The target is a bacterial response regulator receiver protein.

Target sequence: MKIVTFCNIDEKLLDSSFTVESYEETSGEADIAIIDINSIFDFEENKATSCKAKYVSIAVLDDQDDYDAFKNFGIDAWIKHEDLSKINELITVLNKRFLS

Starting nanobody, numbered sequentially along the chain: EVQLVESGGGVVQPGGSLRLSCAASGFTFSSSNMSWVRQAPGKGPEWVSSISDNGDAFLYADSVKGRFTISRDNSKNTLYLQMNSLRPEDTALYYCARDDSPIGGTEYDVSSQGTLVTVSS

Modelled complex:
């Protein structure tokens, strides 16, 4: 499982079995993109080179207003920044529902 | 006894909105991940959306993202689905379910009977 990040995230929260790369340094072909509202344009510009054709997006939220601001960008899943402890469970479900 | 009872279904025109509610009893709602599932006439069940036990993680099927919003109020033991920009393809029996394990799991150990949503002109 390869994850590309477009925002700052504590990589220690992610399962050690995942390969995690910044979009600026990625070799591409990521299965999962992690973004936030501040990185939506970086994501749009770089997703074709960073991600597989079939990938899943996770948006990290700081508050409810962020959801409304970019809900129409085709994001598959959402998680509040304060509760990133559930991120690995969310990735497992997304892999099962969208990537398997 | 574990129960899930849904409400809020009805008939609406395309482009309309409905809000579904699912009242939970007989278990610790705040410790359970929850899902909405729908079944169109003559079709198999289709997962719609899921939300974590504390409400901080949630996800949507491709067919509804951007239009539907899942939420929960743990103080009221109630799950919600706000459905906006409804289309005829959204016509289905909608039911809520308790996920057996991980958020958005594919297995449900309790489900409600369902409420009919009909989108037609």
């Amino acid at each position: 499982m390869k994850i590309v990040t477009f925002c700052n995230i504590d990589e220690k929260l992610l399962d050690s079995s995942f390969t995690v790369e910044s979009y600026e340094e990625t070799s591409g072909e990521a299965d999962i993109a992690i973004i936030d509202i501040n990185s939506i344009f970086d994501f749009e510009e770089n997703k074709a080179t960073s991600c597989k054709a079939k990938y899943v997006s996770i948006a990290v939220l700081d508050d409810q207003d962020d959801y409304d601001a970019f809900k129409n960008f085709g994001i598959d899943a959402w998680i509040k920044h304060e509760d990133l402890s559930k991120i690995n469970e969310l990735i497992t479900v997304l892999n099962k529902r969208f990537l398997s | 006894e574990v129960q899930l009872v849904e409400s809020g279904g009805g008939v609406v025109q395309p482009g309309g909105s409905l809000r579904l509610s699912c009242a939970a009893s007989g278990f610790t709602f705040s410790s359970s991940n929850m899902s909405w599932v729908r079944q169109a006439p003559g079709k198999g069940p289709e997962w719609v959306s899921s939300i974590s036990d504390n409400g901080d993680a949630f996800l949507y099927a491709d067919s509804v993202k951007g239009r539907f919003t899942i939420s929960r109020d743990n103080s009221k033991n109630t799950l919600y689905l706000q459905m906006n920009s409804l289309r005829p393809e959204d016509t289905a029996l909608y039911y809520c379910a308790r996920d057996d394990s991980p958020i958005g799991g594919t297995e449900y150990d309790v489900s409600s009977q369902g409420t009919l949503v009909t989108v037609s002109s």

Every structure and outcome here comes from a prediction, and no binding has been measured.

The binder's Asp56 pairs backbones with target Lys80 and forms a salt bridge to it, while also lying against target Asp83. What does D56S do?

It is predicted to stabilize the complex greatly and becomes the incumbent, the design on which further mutations are made. Ser56 keeps the backbone bond and hydrogen-bonds to Asp83, and binder Tyr60 gains a hydrogen bond to target Tyr67. Relieving repulsion between the aspartates probably outweighs losing the salt bridge.

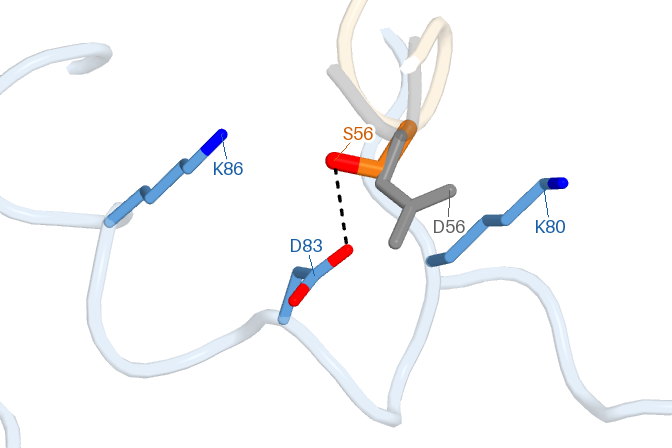
D56S is shown with the old side chain in gray, the new one in orange, and target Lys80, Asp83 and Lys86 in blue. Throughout, dashed lines are the polar contacts of just the one model drawn; the text counts only contacts that most of the models share.

Binder Phe58 rests against target Leu61, Tyr67 and Trp78 and pairs backbones with Trp78, while binder Tyr108 grazes target Arg97. How does F58Q+Y108F fare?

This candidate underperforms badly in silico and cannot be placed reliably on the target. Putting a polar amide against a hydrophobic patch is the likelier cause, although the mutations are not tested separately.

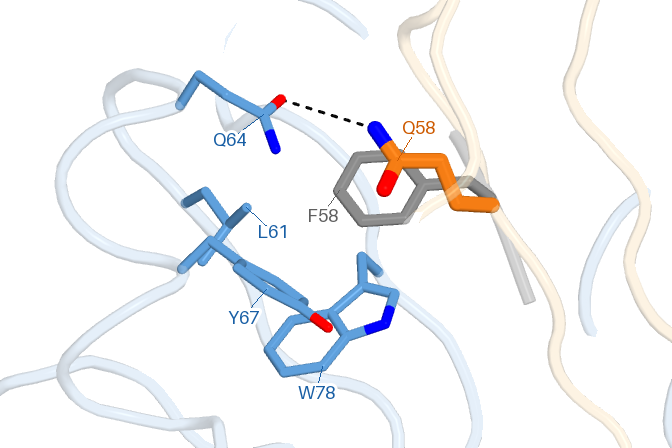
F58Q is shown with target Leu61, Gln64, Tyr67 and Trp78.

What about F58Q+T106G, which removes the same ring along with the side chain of binder Thr106, a contact of target Lys96?

The modelled interface deteriorates sharply, again with no dependable binding orientation. The shared mutation casts further suspicion on F58Q.

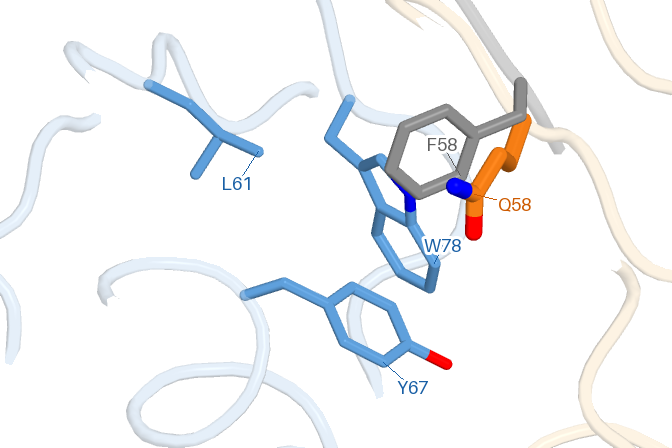
F58Q appears beside target Leu61, Tyr67 and Trp78.

Binder Gly104 hydrogen-bonds through its backbone to target Arg97. What follows from G104Y?

The mutation is predicted to destabilize the complex severely. Tyr104 lies against target Val93, and binder Ile103 gains contact with target Thr92 and Val93, but the bond to Arg97 is gone. The loop may need glycine's small size or flexibility more than extra packing.

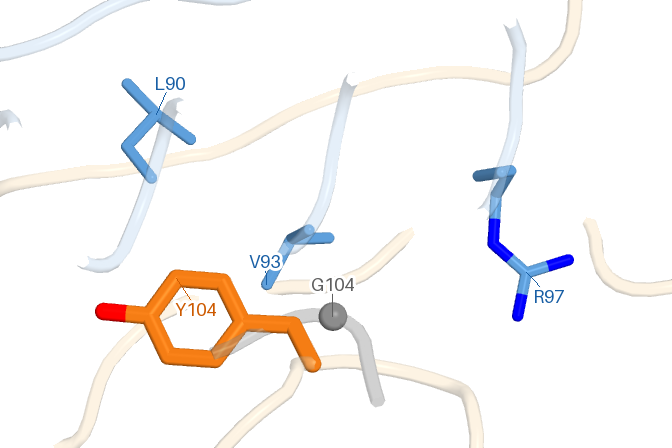
G104Y is drawn with target Leu90, Val93 and Arg97.

The backbone of binder Gly105 also hydrogen-bonds to target Arg97. How does G105E compare with the incumbent?

It underperforms in silico. Glu105 forms a salt bridge with target Lys96 in place of the backbone bond, an exchange that apparently does not repay the loss of glycine.

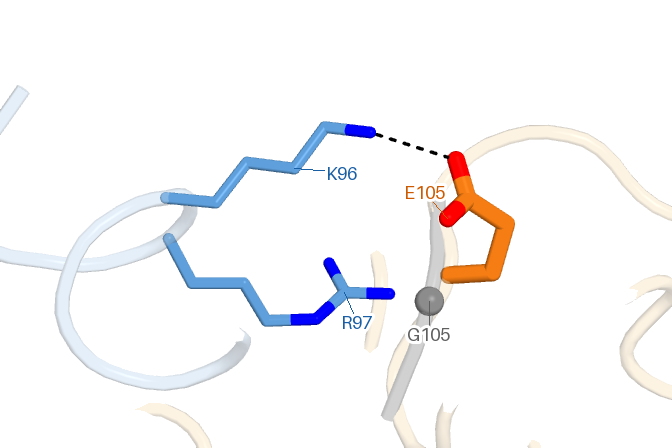
G105E is shown near target Lys96 and Arg97.

What happens when F58E alone replaces the binder's ring against target Leu61, Tyr67 and Trp78?

The modelled interface deteriorates greatly, and no trustworthy arrangement of the complex emerges. Burying a carboxylate among nonpolar groups is costly, which plausibly compounds the loss of aromatic packing.

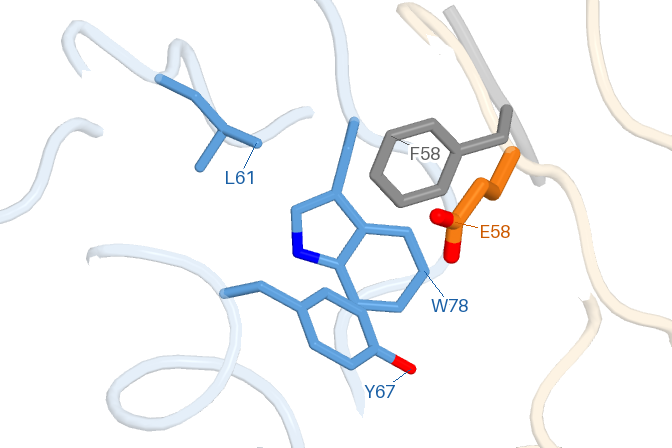
F58E is drawn with target Leu61, Tyr67 and Trp78.

Binder Ser50 has no consistent partner on the target, and binder Ala57 touches target Ile79. What is the effect of S50D+A57I?

The modelled interface improves, and both mutations join D56S in the incumbent. Asp50 forms a salt bridge with target Arg97, while Ile57 reaches target Lys86 and Leu90 as well as Ile79. Binder Asn54 and Tyr60 lose hydrogen bonds to target Lys86 and Tyr67, respectively, and binder Leu59 leaves target Leu94. Charge pairing, fuller hydrophobic packing or both seem to outweigh those losses.

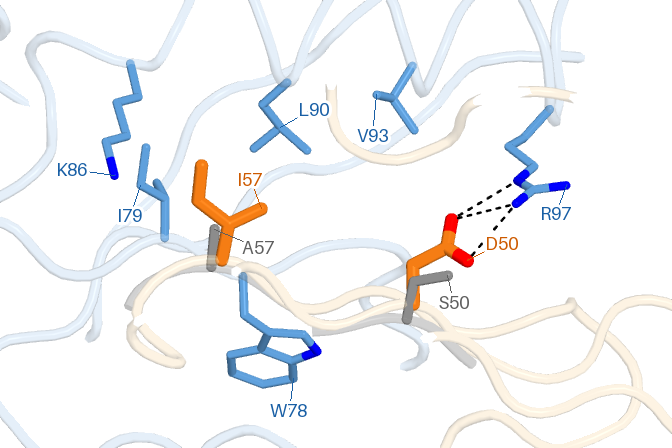
S50D+A57I is shown among target Trp78, Ile79, Lys86, Leu90, Val93 and Arg97.

In this incumbent, neither Ser32 nor Thr106 of the binder holds a lasting contact with the target. Where does S32Y+T106G rank?

It outperforms the incumbent in silico, and both mutations are carried forward. Tyr32 finds no regular partner and Gly106 only brushes target Lys96, but the backbone of binder Gly105 gains a hydrogen bond to that lysine. A more flexible loop may allow this bond, though a contribution from Tyr32 cannot be excluded.

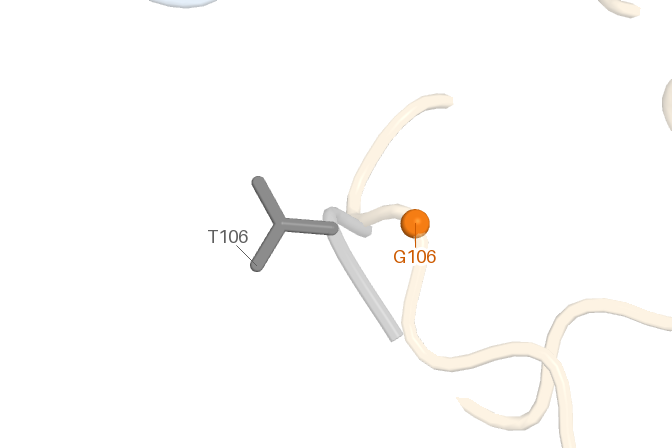
T106G is shown with no target residue close enough to be drawn.

Binder Asp50 pairs with target Arg97, and binder Ile103 meets target Glu89 through packing and a backbone hydrogen bond. What does D50K+I103V do?

The pair is predicted to destabilize the complex strongly. Lys50 has no stable contact, Val103 sits against target Lys96 instead, and binder Gly105 and Tyr108 lose their hydrogen bonds to target Lys96 and Arg97. Reversing the charge beside an arginine is a likely cause, but the shifted loop may also matter.

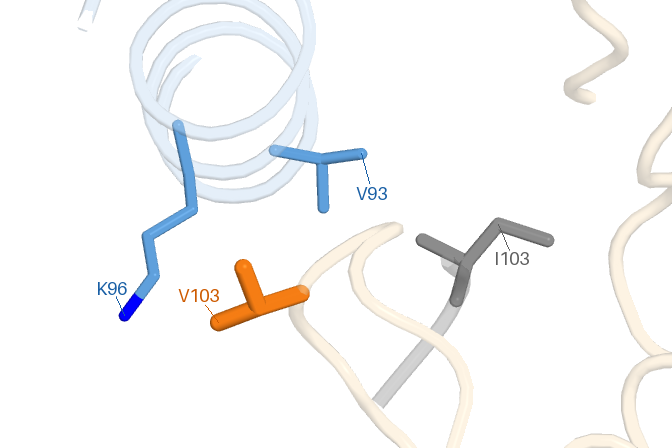
I103V is shown with target Val93 and Lys96, with the old binder laid onto the new pose.

Binder Ser56 hydrogen-bonds to target Lys80 and Asp83, and binder Tyr108 to target Arg97. How does S56V+Y108D turn out?

It underperforms by a wide margin in silico, leaving the binder's position uncertain. Valine lacks the hydroxyl that suits Asp83, and aspartate may be too short to stand in for tyrosine, so either mutation could be responsible.

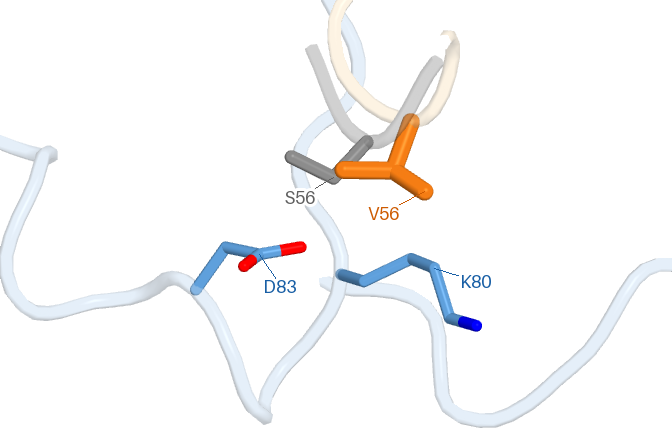
S56V appears with target Lys80 and Asp83.

What if Y108R alone changes the binder tyrosine that hydrogen-bonds to target Arg97?

The modelled interface deteriorates. Arg108 loses the bond and brings its positive charge close to Arg97, so repulsion probably replaces a favorable contact.

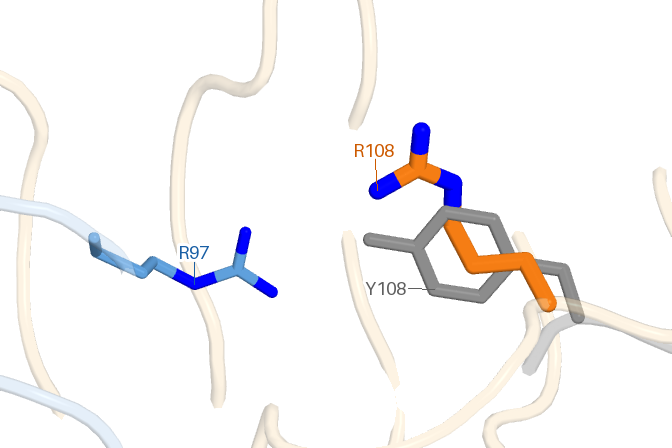
Y108R is drawn beside target Arg97.

Binder Asp53 and Gly55 only skim target Lys86 and Lys80, respectively. What comes of D53G+G55A?

The modelled interface is essentially unchanged, and the incumbent stays. Gly53 has no persistent contact, and Ala55 still just reaches Lys80. These positions seem peripheral enough to tolerate such changes.

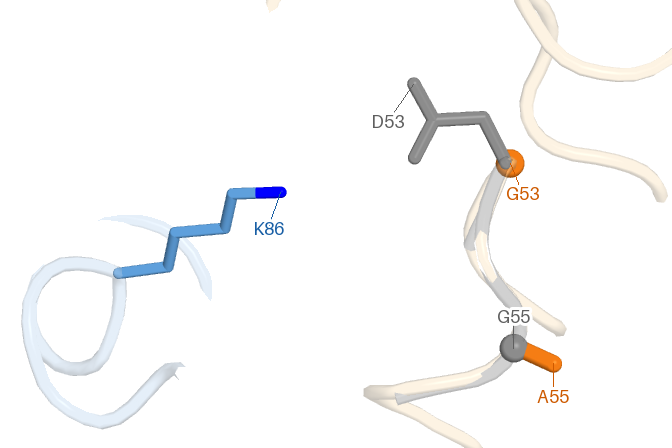
D53G+G55A is shown with target Lys86.

Binder Ser56 bonds to target Lys80 and Asp83, while binder Gly104 now lightly touches target Val93, Lys96 and Arg97. How does S56E+G104R perform?

This candidate is predicted to destabilize the complex greatly and yields no reliable structure from which to read contacts. Glutamate would return a negative charge to the vicinity of Asp83, and arginine would add bulk and positive charge near Lys96 and Arg97. Both are plausible penalties.

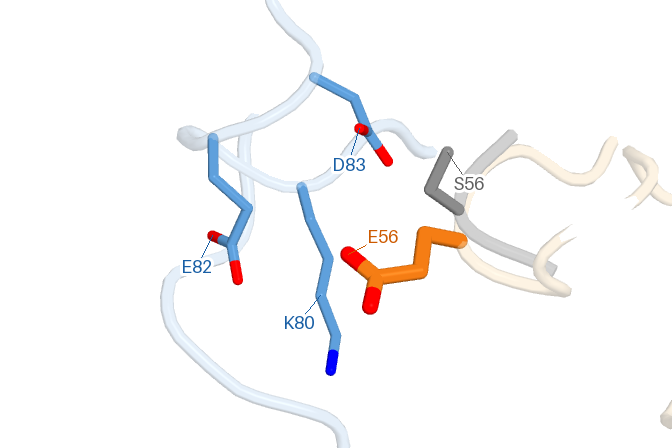
S56E is drawn with target Lys80, Glu82 and Asp83.

What is the result of D50Y, which puts an aromatic ring where the binder has a salt bridge to target Arg97?

The modelled interface deteriorates steeply. Tyr50 does not settle against the target, binder Ile57 and Lys65 lose packing with target Leu90 and Asp76, and binder Tyr108 loses its bond to Arg97. Together with the serine and lysine variants, this suggests that position 50 is valuable for its negative charge.

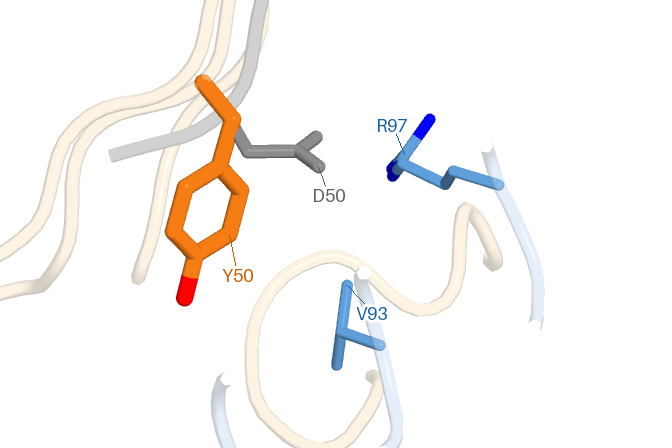
D50Y appears with target Val93 and Arg97.

Binder Gly104 brushes the target helix bearing Val93, Lys96 and Arg97, and the backbone of binder Gly105 bonds to Lys96. How does G104D+G105E compare?

It underperforms in silico. Asp104 finds no steady partner, and Glu105 retains only a faint contact with Lys96. Even beside basic target residues, this loop seems better served by glycines than by acids.

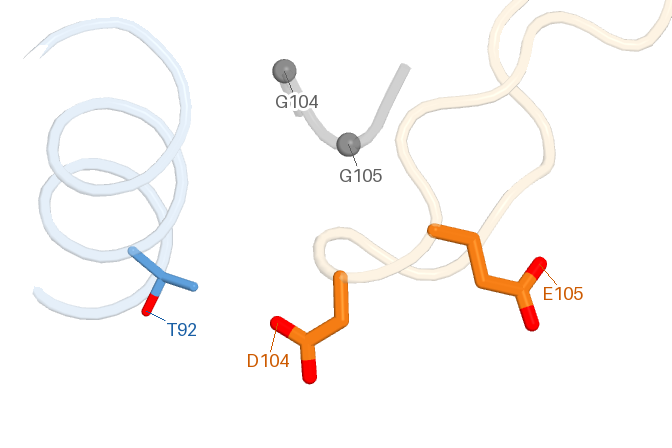
G104D+G105E is shown with target Thr92, with the old binder laid onto the new pose.

Binder Gly106 makes only marginal contact with target Lys96. What does G106Y bring?

The mutation is predicted to destabilize the complex. Tyr106 lies against target Arg97 and hydrogen-bonds to it, but binder Gly105 loses its backbone bond to Lys96. That bond is also absent with threonine at 106, suggesting that glycine lets the loop adopt a more favorable shape.

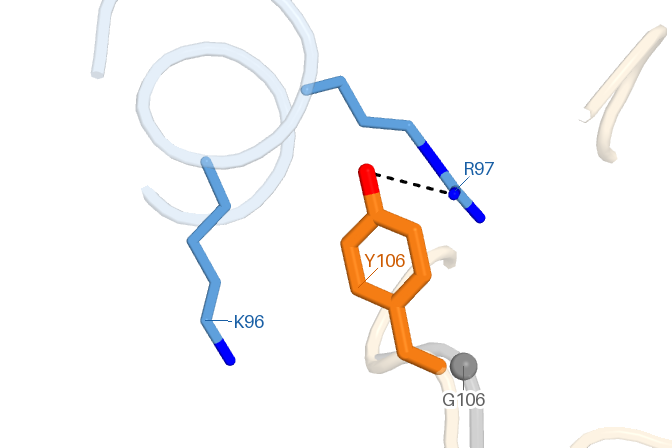
G106Y is drawn with target Lys96 and Arg97.

Binder Phe58 nestles against target Leu61, Tyr67 and Trp78, and its neighbor Leu59 touches target Ala77. What happens with F58M+L59Q?

The modelled interface deteriorates severely. Met58 keeps the backbone bond and packing with Trp78 but loses Leu61 and Tyr67. Gln59 contacts target Leu90 and Leu94 and hydrogen-bonds to target Arg97, while binder Gly105 and Tyr108 lose their hydrogen bonds. The missing ring is a likely cause, though Gln59 may also compete with Tyr108 for Arg97.

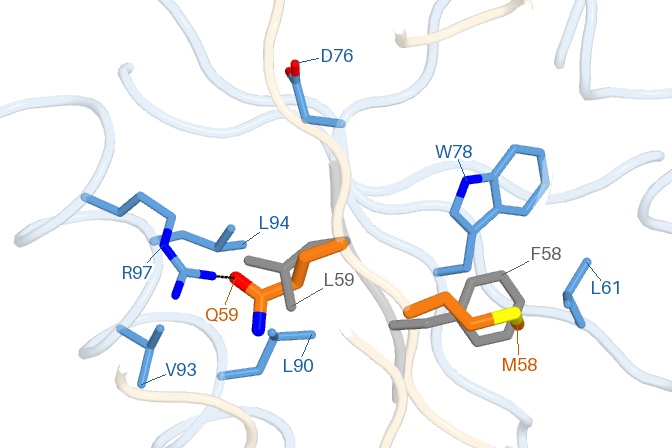
F58M+L59Q is shown among target Leu61, Asp76, Trp78, Leu90, Val93, Leu94 and Arg97.

How does F58L fare, with a branched hydrophobic side chain replacing the binder's ring against target Leu61, Tyr67 and Trp78?

It underperforms heavily in silico. Leu58 keeps Tyr67, Trp78 and the backbone bond but no longer reaches Leu61. Binder Tyr60 and Asp62 gain contacts with target Tyr67 and Phe98, while binder Ile57 leaves target Leu90 and binder Gly105 and Tyr108 lose their hydrogen bonds. Hydrophobicity alone appears insufficient without the reach and flat shape of phenylalanine.

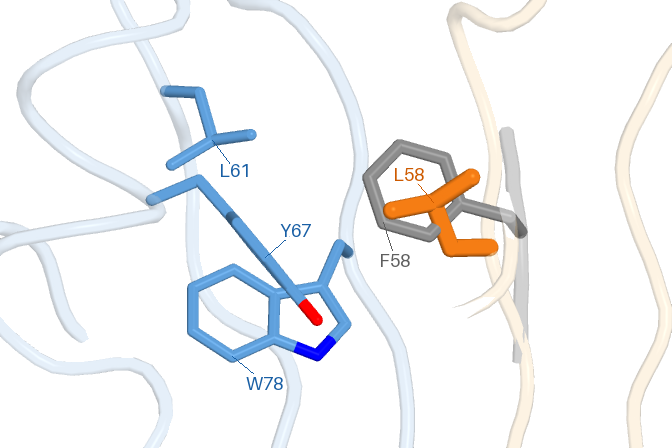
F58L appears beside target Leu61, Tyr67 and Trp78.

The best design overall carries S32Y+S50D+D56S+A57I+T106G. It far outperforms the starting nanobody in silico, and its interface is predicted with confidence.

Its sequence: EVQLVESGGGVVQPGGSLRLSCAASGFTFSSYNMSWVRQAPGKGPEWVSDISDNGSIFLYADSVKGRFTISRDNSKNTLYLQMNSLRPEDTALYYCARDDSPIGGGEYDVSSQGTLVTVSS

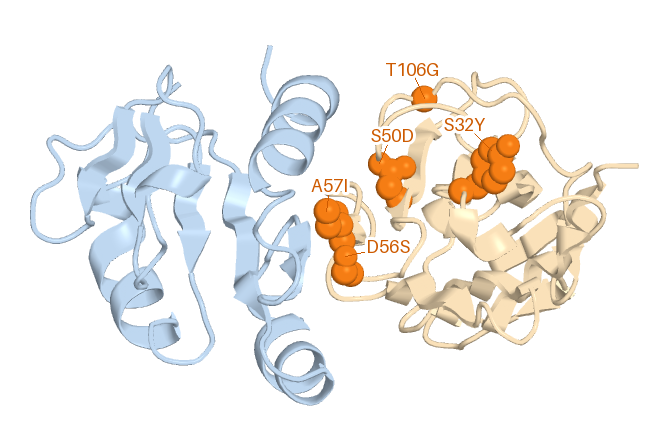
The whole final complex is shown with the target in pale blue, the binder in pale orange and the side chains that differ from the start as orange spheres.

The predictions favor a binder whose residues 56, 58 and 60 pair backbones with target Lys80, Trp78 and Asp76, along a target strand and its adjoining loop. Within that stretch, they favor phenylalanine at 58 to cover target Leu61, Tyr67 and Trp78, and a small, neutral hydrogen-bond donor such as serine at 56 beside target Asp83. Isoleucine at 57, reaching toward target Leu90, is favored together with aspartate at 50.

Target Arg97 is the other focus, engaged by the charge of binder Asp50, a hydrogen bond from binder Tyr108 and the ring of binder Trp47. Nearby, the predictions prefer glycines at binder positions 104 to 106, where the backbone bonds to target Lys96.

The changes to avoid, on this computed evidence, are removing the ring at binder position 58, placing an acid at 56, putting a positive charge at 50 or 108, swapping the acid at 50 for a bulky ring, and loading the glycine loop with large or charged side chains, even when they make new contacts.